An arginine juts from a helix of the target, a MEKHLA domain-containing protein from Nitrospira sp., into a cluster of acidic side chains on a 94-residue minibinder. Those acids belong to the binder's third helix, while its fifth helix lays leucine and phenylalanine against a neighboring nonpolar patch. Every structure here is modelled, and every verdict on binding is a prediction drawn from that model, not a measurement.

The target sequence: MESRPWSEPCIVEWSHRLMESYHYWIGQDLIDRAGDRKAQALRLFEASVVVVSHGVESDPILNYGNQGALDLWELSWEEFIQTPSRLTAEADDRTERRRMLEQAKLTGYFDGYRGVRISSTGKRFLVEQAVIWNVIDPAGHRIGQAAMFSQWSYLG

The starting binder, to which the mutations apply: GVRELYERVLEIFENMTEEKFEELKEVYEEIKEKLGDYIDEEELEDLEELLEDIGEDFDFDDPAAQNSLFYNFIREEFISILMKVISRYEKANQ

In silico complex, binder last:
């Protein structure tokens, strides 16, 4: 059965929040904003960049991944949105953590993120040049955190 | 118990004010007193640096400061370290 998670009304709305928040923090568009919200949600889902997000729980659960993310993590949509984010990542080193804090302090977002992720079959991959931002509601309250990247390489 | 310290830290980070920051420093001293044997030297340095980051760089006068990625990174790291420390304590005392 074909899955079209991008077309669910709540996912269309979440996709809109991802794109609005990205623009708010970074000042550029995450994807081409032509068309209505549903067209934009499809474009995000099919985009060549990988986009992932999680909620604000104390142990956050992944709540969105576009097709590229699903392929890379080797998870179906249903599996992806039940996965704790921490289980898919290795700890960042101390130097990278300090760099993240300093940039986030100055700009409110972080670009140039570098970190190791782990697919559901145990493949380790290095993500480079990722952008990390807070997902905010229209009132400015934090409702999640997202990352976007187009560069990765498998580790042997 | 130690889970009460965790819940207090979560509550403090939900709405950071100068008063809550003073409370966080008090809770941190309790964490060291009760859980210090389970905190390694690097983790202690990281926790103290995170407290310093708040005291020096968090803008208590900006309503949007607690929604910033800077603040979120501090909260996530502090809680991540605390969760590891509590896990070690609970395993050692089972």
């Amino acid at each position: 059965m074909e899955s079209r998670p991008w077309s669910e009304p709540c996912i269309v709305e979440w996709s809109h929040r991802l794109m609005e928040s990205y623009h708010y923090w970074i000042g550029q568009d995450l994807i081409d904003r032509a068309g209505d919200r549903k067209a934009q949600a499809l474009r995000l889902f099919e985009a060549s960049v990988v986009v992932v997000s999680h909620g604000v729980e104390s142990d956050p659960i992944l709540n969105y991944g576009n097709q590229g993310a699903l392929d890379l993590w080797e998870l179906s949509w249903e599996e992806f949105i039940q996965t704790p984010s921490r289980l898919t990542a290795e700890a960042d080193d101390r130097t990278e953590r300090r760099r993240m804090l300093e940039q986030a302090k100055l700009t409110g977002y972080f670009d140039g993120y570098r970190g190791v992720r782990i697919s559901s079959t145990g493949k380790r991959f290095l993500v480079e040049q990722a952008v990390i931002w807070n997902v905010i509601d229209p009132a400015g309250h934090r409702i999640g955190q997202a990352a976007m990247f187009s560069q990765w390489s498998y580790l042997g | 118990g130690v889970r009460e310290l965790y819940e207090r830290v979560l509550e403090i980070f939900e709405n950071m004010t100068e008063e809550k920051f003073e409370e966080l420093k008090e809770v941190y001293e309790e964490i060291k007193e009760k859980l210090g044997d389970y905190i390694d030297e690097e983790e202690l340095e990281d926790l103290e640096e995170l407290l310093e980051d708040i005291g020096e760089d968090f803008d208590f006068d900006d309503p949007a400061a607690q929604n910033s990625l800077f603040y979120n990174f501090i909260r996530e790291e502090f809680i991540s370290i605390l969760m590891k420390v509590i896990s070690r304590y609970e395993k050692a005392n089972q």

What happens with leucine in place of Tyr6 and serine in place of Asn72? The tyrosine, on helix 1, grazes target Ser58; the asparagine, on helix 5, hydrogen-bonds to target Arg142 and Gln145. The mutant ranks higher and becomes the best design so far. Serine keeps both bonds, leucine makes no lasting contact, and binder Leu10 and Glu14 gain hydrogen bonds to target Ser58. Smaller side chains may let helix 1 settle closer.

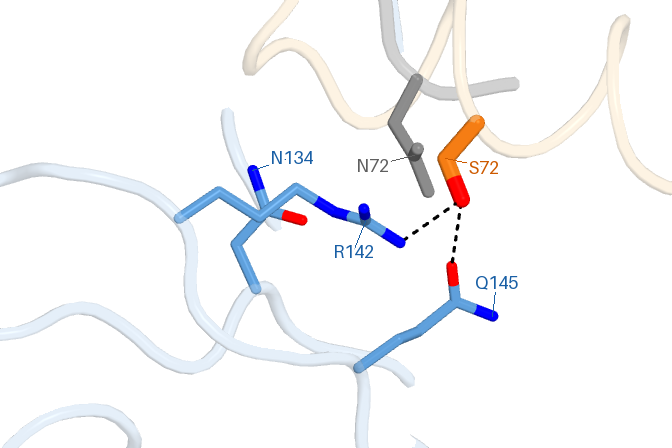
Serine in place of Asn72 near target Asn134, Arg142 and Gln145, with the old side chain gray, the new orange and the target's residues blue. Dashes in these pictures mark polar contacts in a single prediction; only those that persist from model to model count as bonds in the text.

What about serine in place of Asp53 and isoleucine in place of Leu69? The aspartate, on helix 3, pairs with target Arg98, and the leucine nestles among target Ala104, Tyr109 and Asn134. The modelled interface deteriorates, so neither stays. Isoleucine adds contacts with target Ile132 and Trp133, but the aspartate's salt bridge disappears and the binder shifts, losing its bonds to target Ser58. Those losses probably outweigh the extra packing.

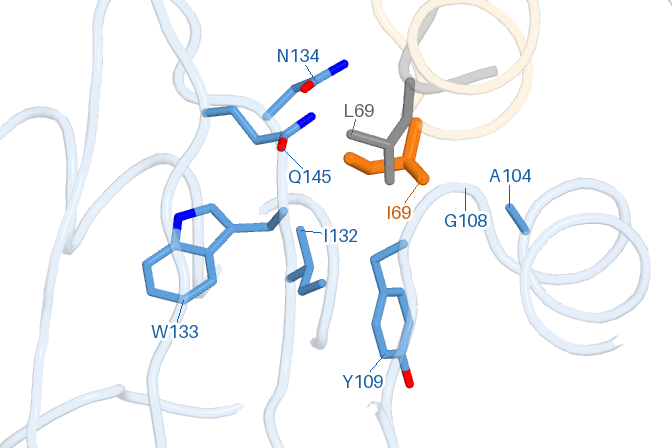
Isoleucine in place of Leu69, among target Ala104, Tyr109, Ile132 and Trp133.

How does helix 5 take glutamate in place of Phe70 and serine in place of Arg75? The ring rests against target Leu101, Ala104 and Lys105; the arginine touches target Ser58 and lies near the target's Arg142. The ranking hardly moves, and neither is kept. Glutamate retains the Ala104 and Lys105 contacts, while serine makes no steady contact. Relieved charge repulsion may offset the lost packing.

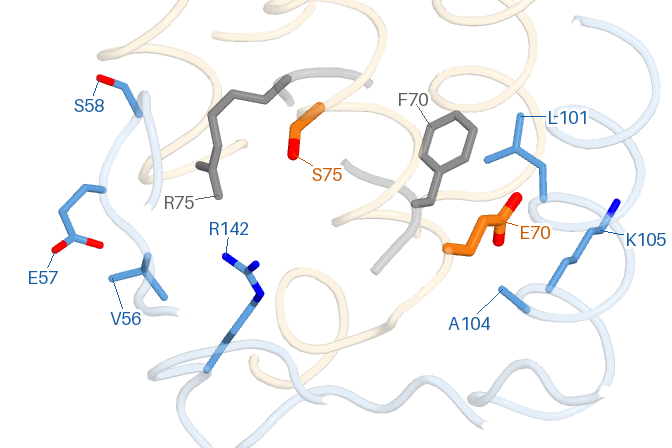
Glutamate in place of Phe70 and serine in place of Arg75, with target Ser58, Leu101, Lys105 and Arg142.

What follows from tyrosine in place of both Ile74 and Glu76? The isoleucine touches target Leu101, and the glutamate hydrogen-bonds to target His54. This mutant is strongly disfavored by the calculation and is discarded. It cannot be placed reliably on the target, so its contacts are unknown; one or both rings may crowd helix 5 off the surface.

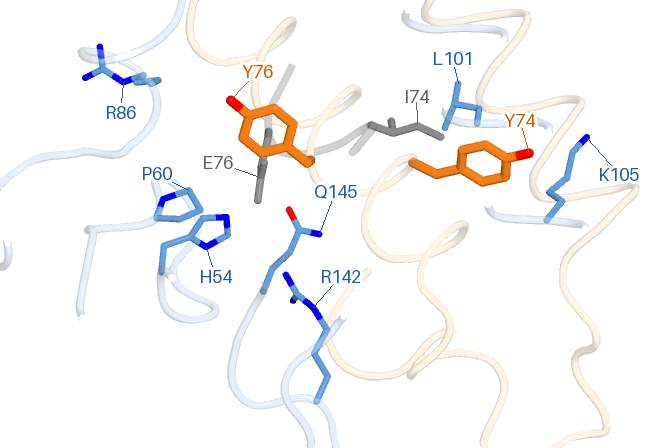
Tyrosine in place of Ile74 and Glu76, with target His54, Leu101 and Gln145.

And phenylalanine in place of Leu6, with lysine in place of Glu76? The leucine has no steady partner, while the glutamate still bonds to target His54. The pair is predicted to strengthen binding and is carried forward. Lysine hydrogen-bonds to both His54 and Gln145 of the target, whereas phenylalanine finds no lasting contact. That points toward the lysine, though neither mutation is tested alone.

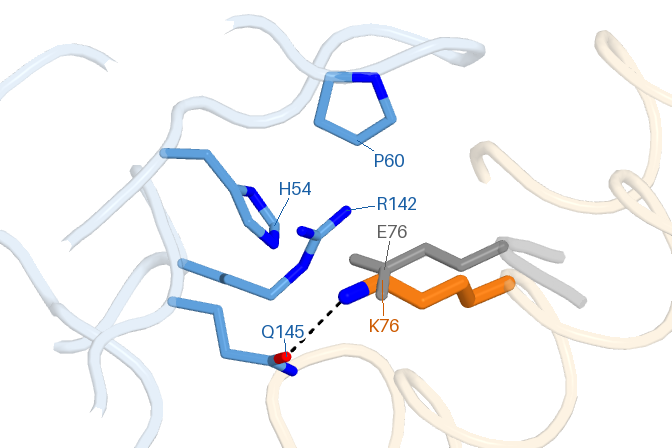
Lysine in place of Glu76, near target His54, Pro60, Arg142 and Gln145.

How does the nonpolar patch receive tryptophan in place of Phe70 and isoleucine in place of Phe73? Both rings touch target Leu101 and Ala104, and Phe73 also reaches target Met100, Phe110 and Ile132. Predicted binding is essentially unchanged, and the best design so far stands. Tryptophan keeps its predecessor's partners, while isoleucine holds only Met100 and Leu101. The patch seems to tolerate different nonpolar shapes, unless opposing effects cancel.

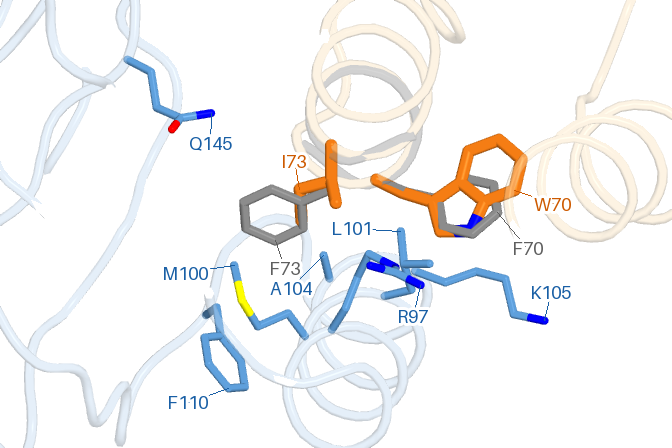
Tryptophan in place of Phe70 and isoleucine in place of Phe73, against target Met100, Leu101, Ala104 and Phe110.

What comes of proline in place of Glu45 and glutamate in place of Leu50, both on helix 3? Glu45 forms a salt bridge with target Arg94, and Leu50 brushes target Leu101. The mutant ranks lower and is dropped. The new residues only skim target Arg94 and Arg97, and binder Glu42 loses its bridge to Arg94 too. Lost charge pairing is a likely cause, and proline, lacking a backbone amide hydrogen, may disturb the helix.

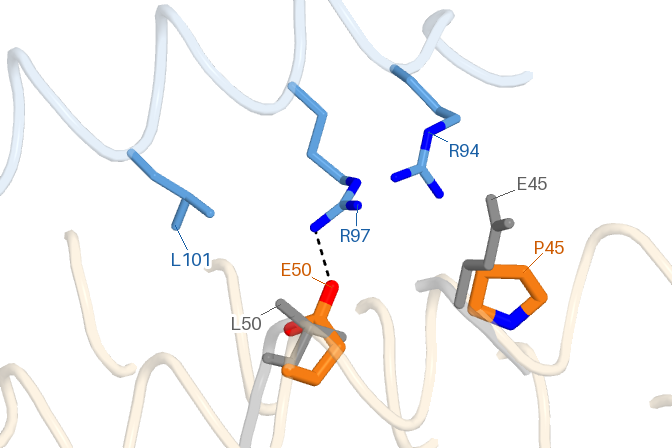
Proline in place of Glu45 and glutamate in place of Leu50, with target Arg94, Arg97 and Leu101.

What would you expect of methionine in place of Phe73 and aspartate in place of Glu77? The ring covers the nonpolar patch, and the glutamate pairs with target Arg97. Together they are predicted to destabilize the complex, and both are left behind. Methionine reaches only target Met100 and Leu101; aspartate touches Arg97 without a salt bridge. Since similarly reduced packing was tolerated with isoleucine at 73, the shorter acid is the likelier culprit.

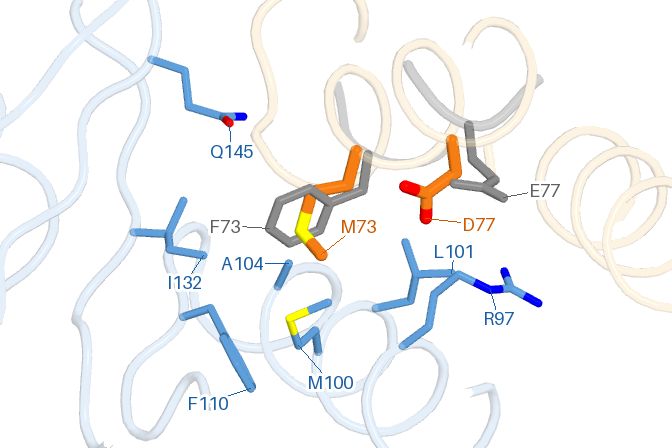
Methionine in place of Phe73 and aspartate in place of Glu77, with target Arg97, Met100, Leu101 and Phe110.

Where do leucine in place of Glu42 and threonine in place of Ile79 lead? The glutamate bridges to target Arg94, and the isoleucine lightly meets target Ser58. The calculation disfavors this mutant, so it is set aside. Leucine still leans on Arg94 but cannot pair with its charge, and threonine has no steady partner. Binder Glu49 switches from Arg94 to target Arg98, and binder Lys76 loses its hydrogen bonds, so the cost may be spread across both helices.

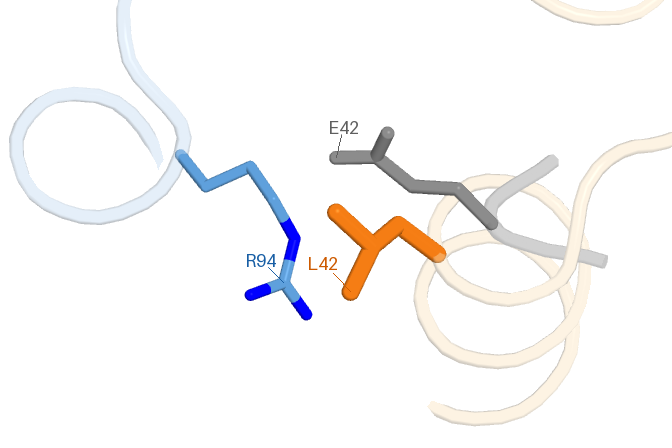
Leucine in place of Glu42, beside target Arg94.

What about arginine in place of Leu69 and asparagine in place of Phe70? The leucine sits among target Tyr109, Ile132 and Trp133, and the ring lies against target Leu101 and Lys105. The modelled interface deteriorates sharply, leaving no trustworthy arrangement, and the pair is rejected. Because polar glutamate was tolerated at 70, suspicion falls mainly on putting a long, charged side chain in the leucine's largely nonpolar pocket.

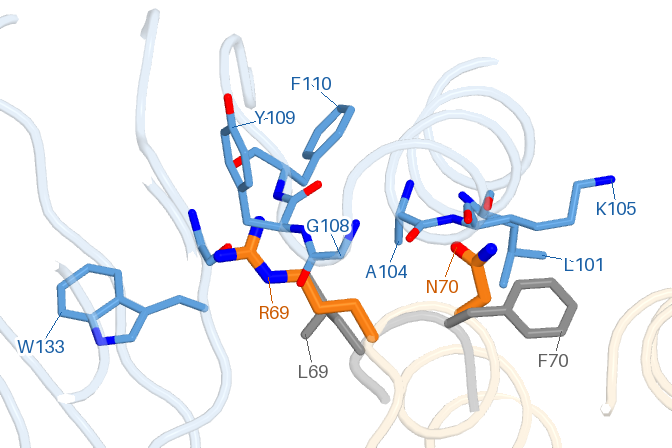
Arginine in place of Leu69 and asparagine in place of Phe70, overlaid on the earlier pose near target Leu101, Tyr109 and Ile132.

How does the binder fare with alanine in place of Asp57 and glutamine in place of Glu77? These acids pair with target Lys105 and Arg97, respectively. Binding is predicted to weaken, and both acids stay. Alanine scarcely reaches the lysine, and glutamine touches the arginine without a salt bridge. Glutamine is about the size of glutamate, which suggests that charge matters here, although the two losses cannot be separated.

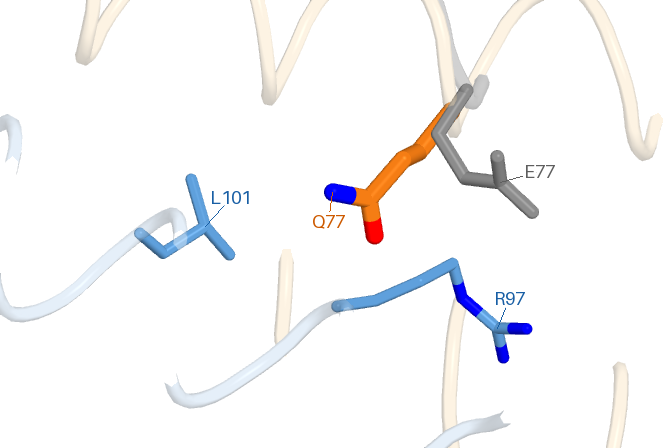
Glutamine in place of Glu77, near target Arg97 and Leu101.

What do isoleucine in place of Asp57 and phenylalanine in place of Leu69 bring? The aspartate bridges to target Lys105, and the leucine occupies the pocket by target Tyr109 and Ile132. The mutant ranks far lower and goes no further. No dependable placement emerges to explain why, but the ring may be too bulky for the pocket, and isoleucine cannot form a salt bridge.

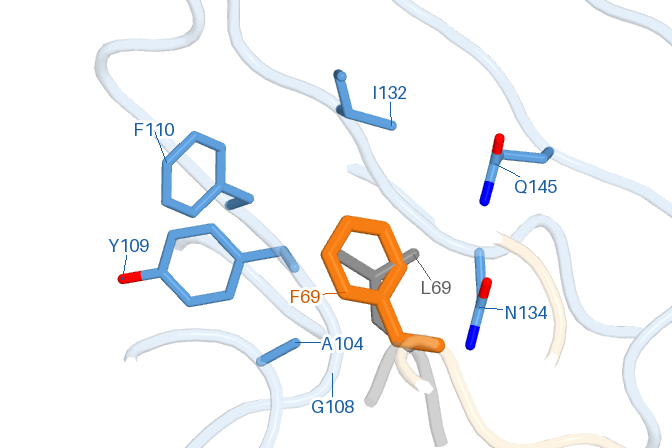
Phenylalanine in place of Leu69, among target Ala104, Tyr109, Phe110 and Ile132.

What is the effect of aspartate in place of Asn67 and glutamate in place of Met83? The asparagine, on helix 4, hydrogen-bonds to target Asn134, Gly140 and Arg142; the methionine, on helix 5, touches target Asp59. These mutations are predicted to stabilize the complex and join the best design so far. Aspartate keeps the Asn134 and Arg142 bonds, while glutamate forms a new salt bridge with target Arg86, a plausible source of the gain.

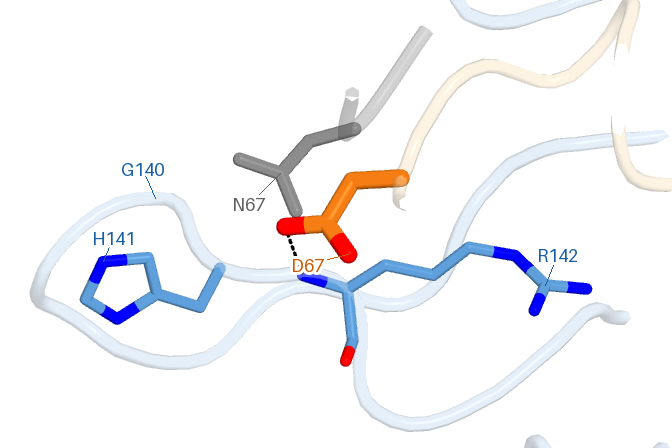
Aspartate in place of Asn67, beside target Gly140, His141 and Arg142.

And glutamine in place of Lys76, with valine in place of Ser80? The lysine bonds to target His54 and Gln145, while the serine only grazes target Arg86. The modelled interface improves, and both are kept. Glutamine preserves those hydrogen bonds without a charge, and valine fits against target Arg86, Ala89 and Glu90, probably filling space that serine left open.

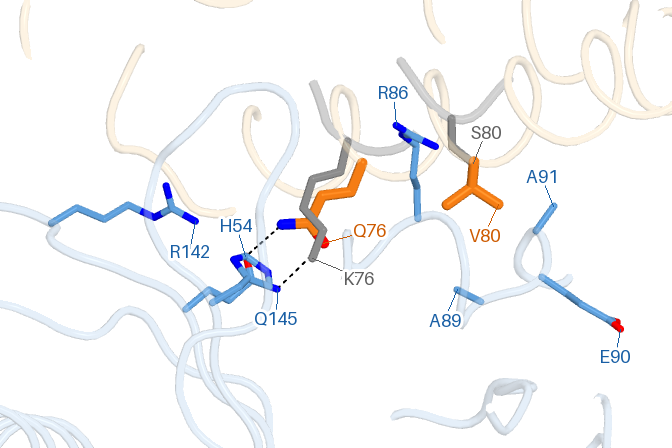
Glutamine in place of Lys76 and valine in place of Ser80, with target His54, Arg86, Ala89 and Gln145.

What happens with asparagine in place of Glu49 and arginine in place of Glu77? Glu49 bridges to target Arg94 and Arg97; Glu77 also pairs with Arg97, but lies near the target's acidic Asp92, bonding to its backbone. The mutations are predicted to weaken binding greatly and are not adopted. The binder's position becomes uncertain, plausibly because an arginine-rich surface loses acidic partners and faces another positive charge.

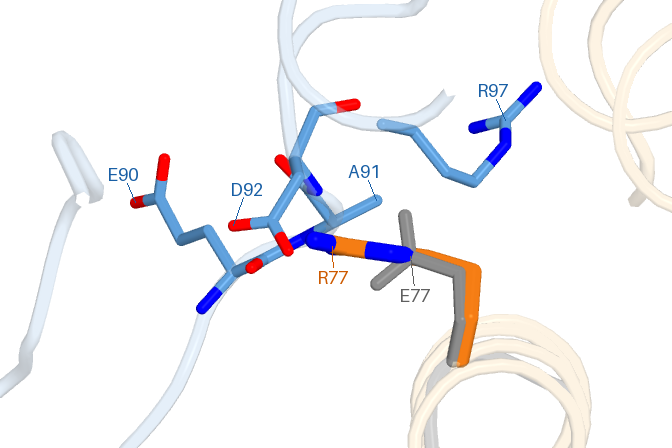
Arginine in place of Glu77, overlaid on the earlier pose near target Glu90, Ala91, Asp92 and Arg97.

The best design overall carries Phe6, Asp67, Ser72, Gln76, Val80 and Glu83, and ranks far higher than the start, with a confidently modelled interface: GVRELFERVLEIFENMTEEKFEELKEVYEEIKEKLGDYIDEEELEDLEELLEDIGEDFDFDDPAAQDSLFYSFIRQEFIVILEKVISRYEKANQ

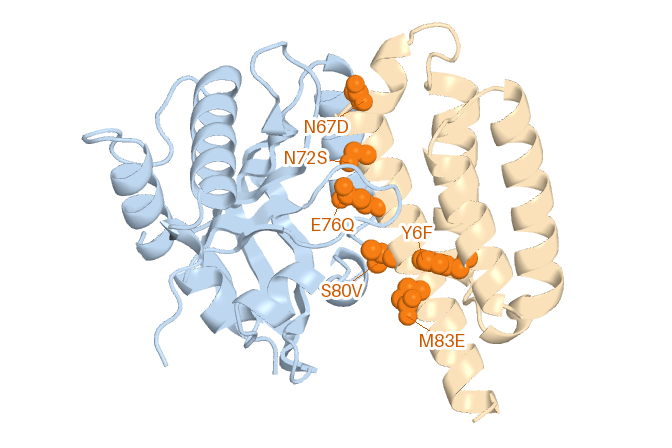
The whole final complex, with the target pale blue, the binder pale orange and side chains that differ from the start as orange spheres.

What, then, does this target want? The predictions favor a nonpolar center on the binder's helix 5: leucine at 69, in the pocket by target Tyr109, and hydrophobic side chains at the more forgiving 70 and 73, over target Leu101. Alongside, they favor acids at binder positions 42, 45, 46, 49, 53 and 57, facing target Arg94, Arg97, Arg98 and Lys105, with glutamate's full reach at 77. They also favor hydrogen-bonding side chains at 72 and 76 for target Arg142, Gln145 and His54, and valine at 80 and glutamate at 83 against target Arg86.

Since the mutations come in pairs, each individual preference is an inference. With that caution, the predictions argue against charge or an aromatic ring at 69, tyrosines together at 74 and 76, proline within helix 3, and shortening, neutralizing or reversing the acids that face the target's basic helix.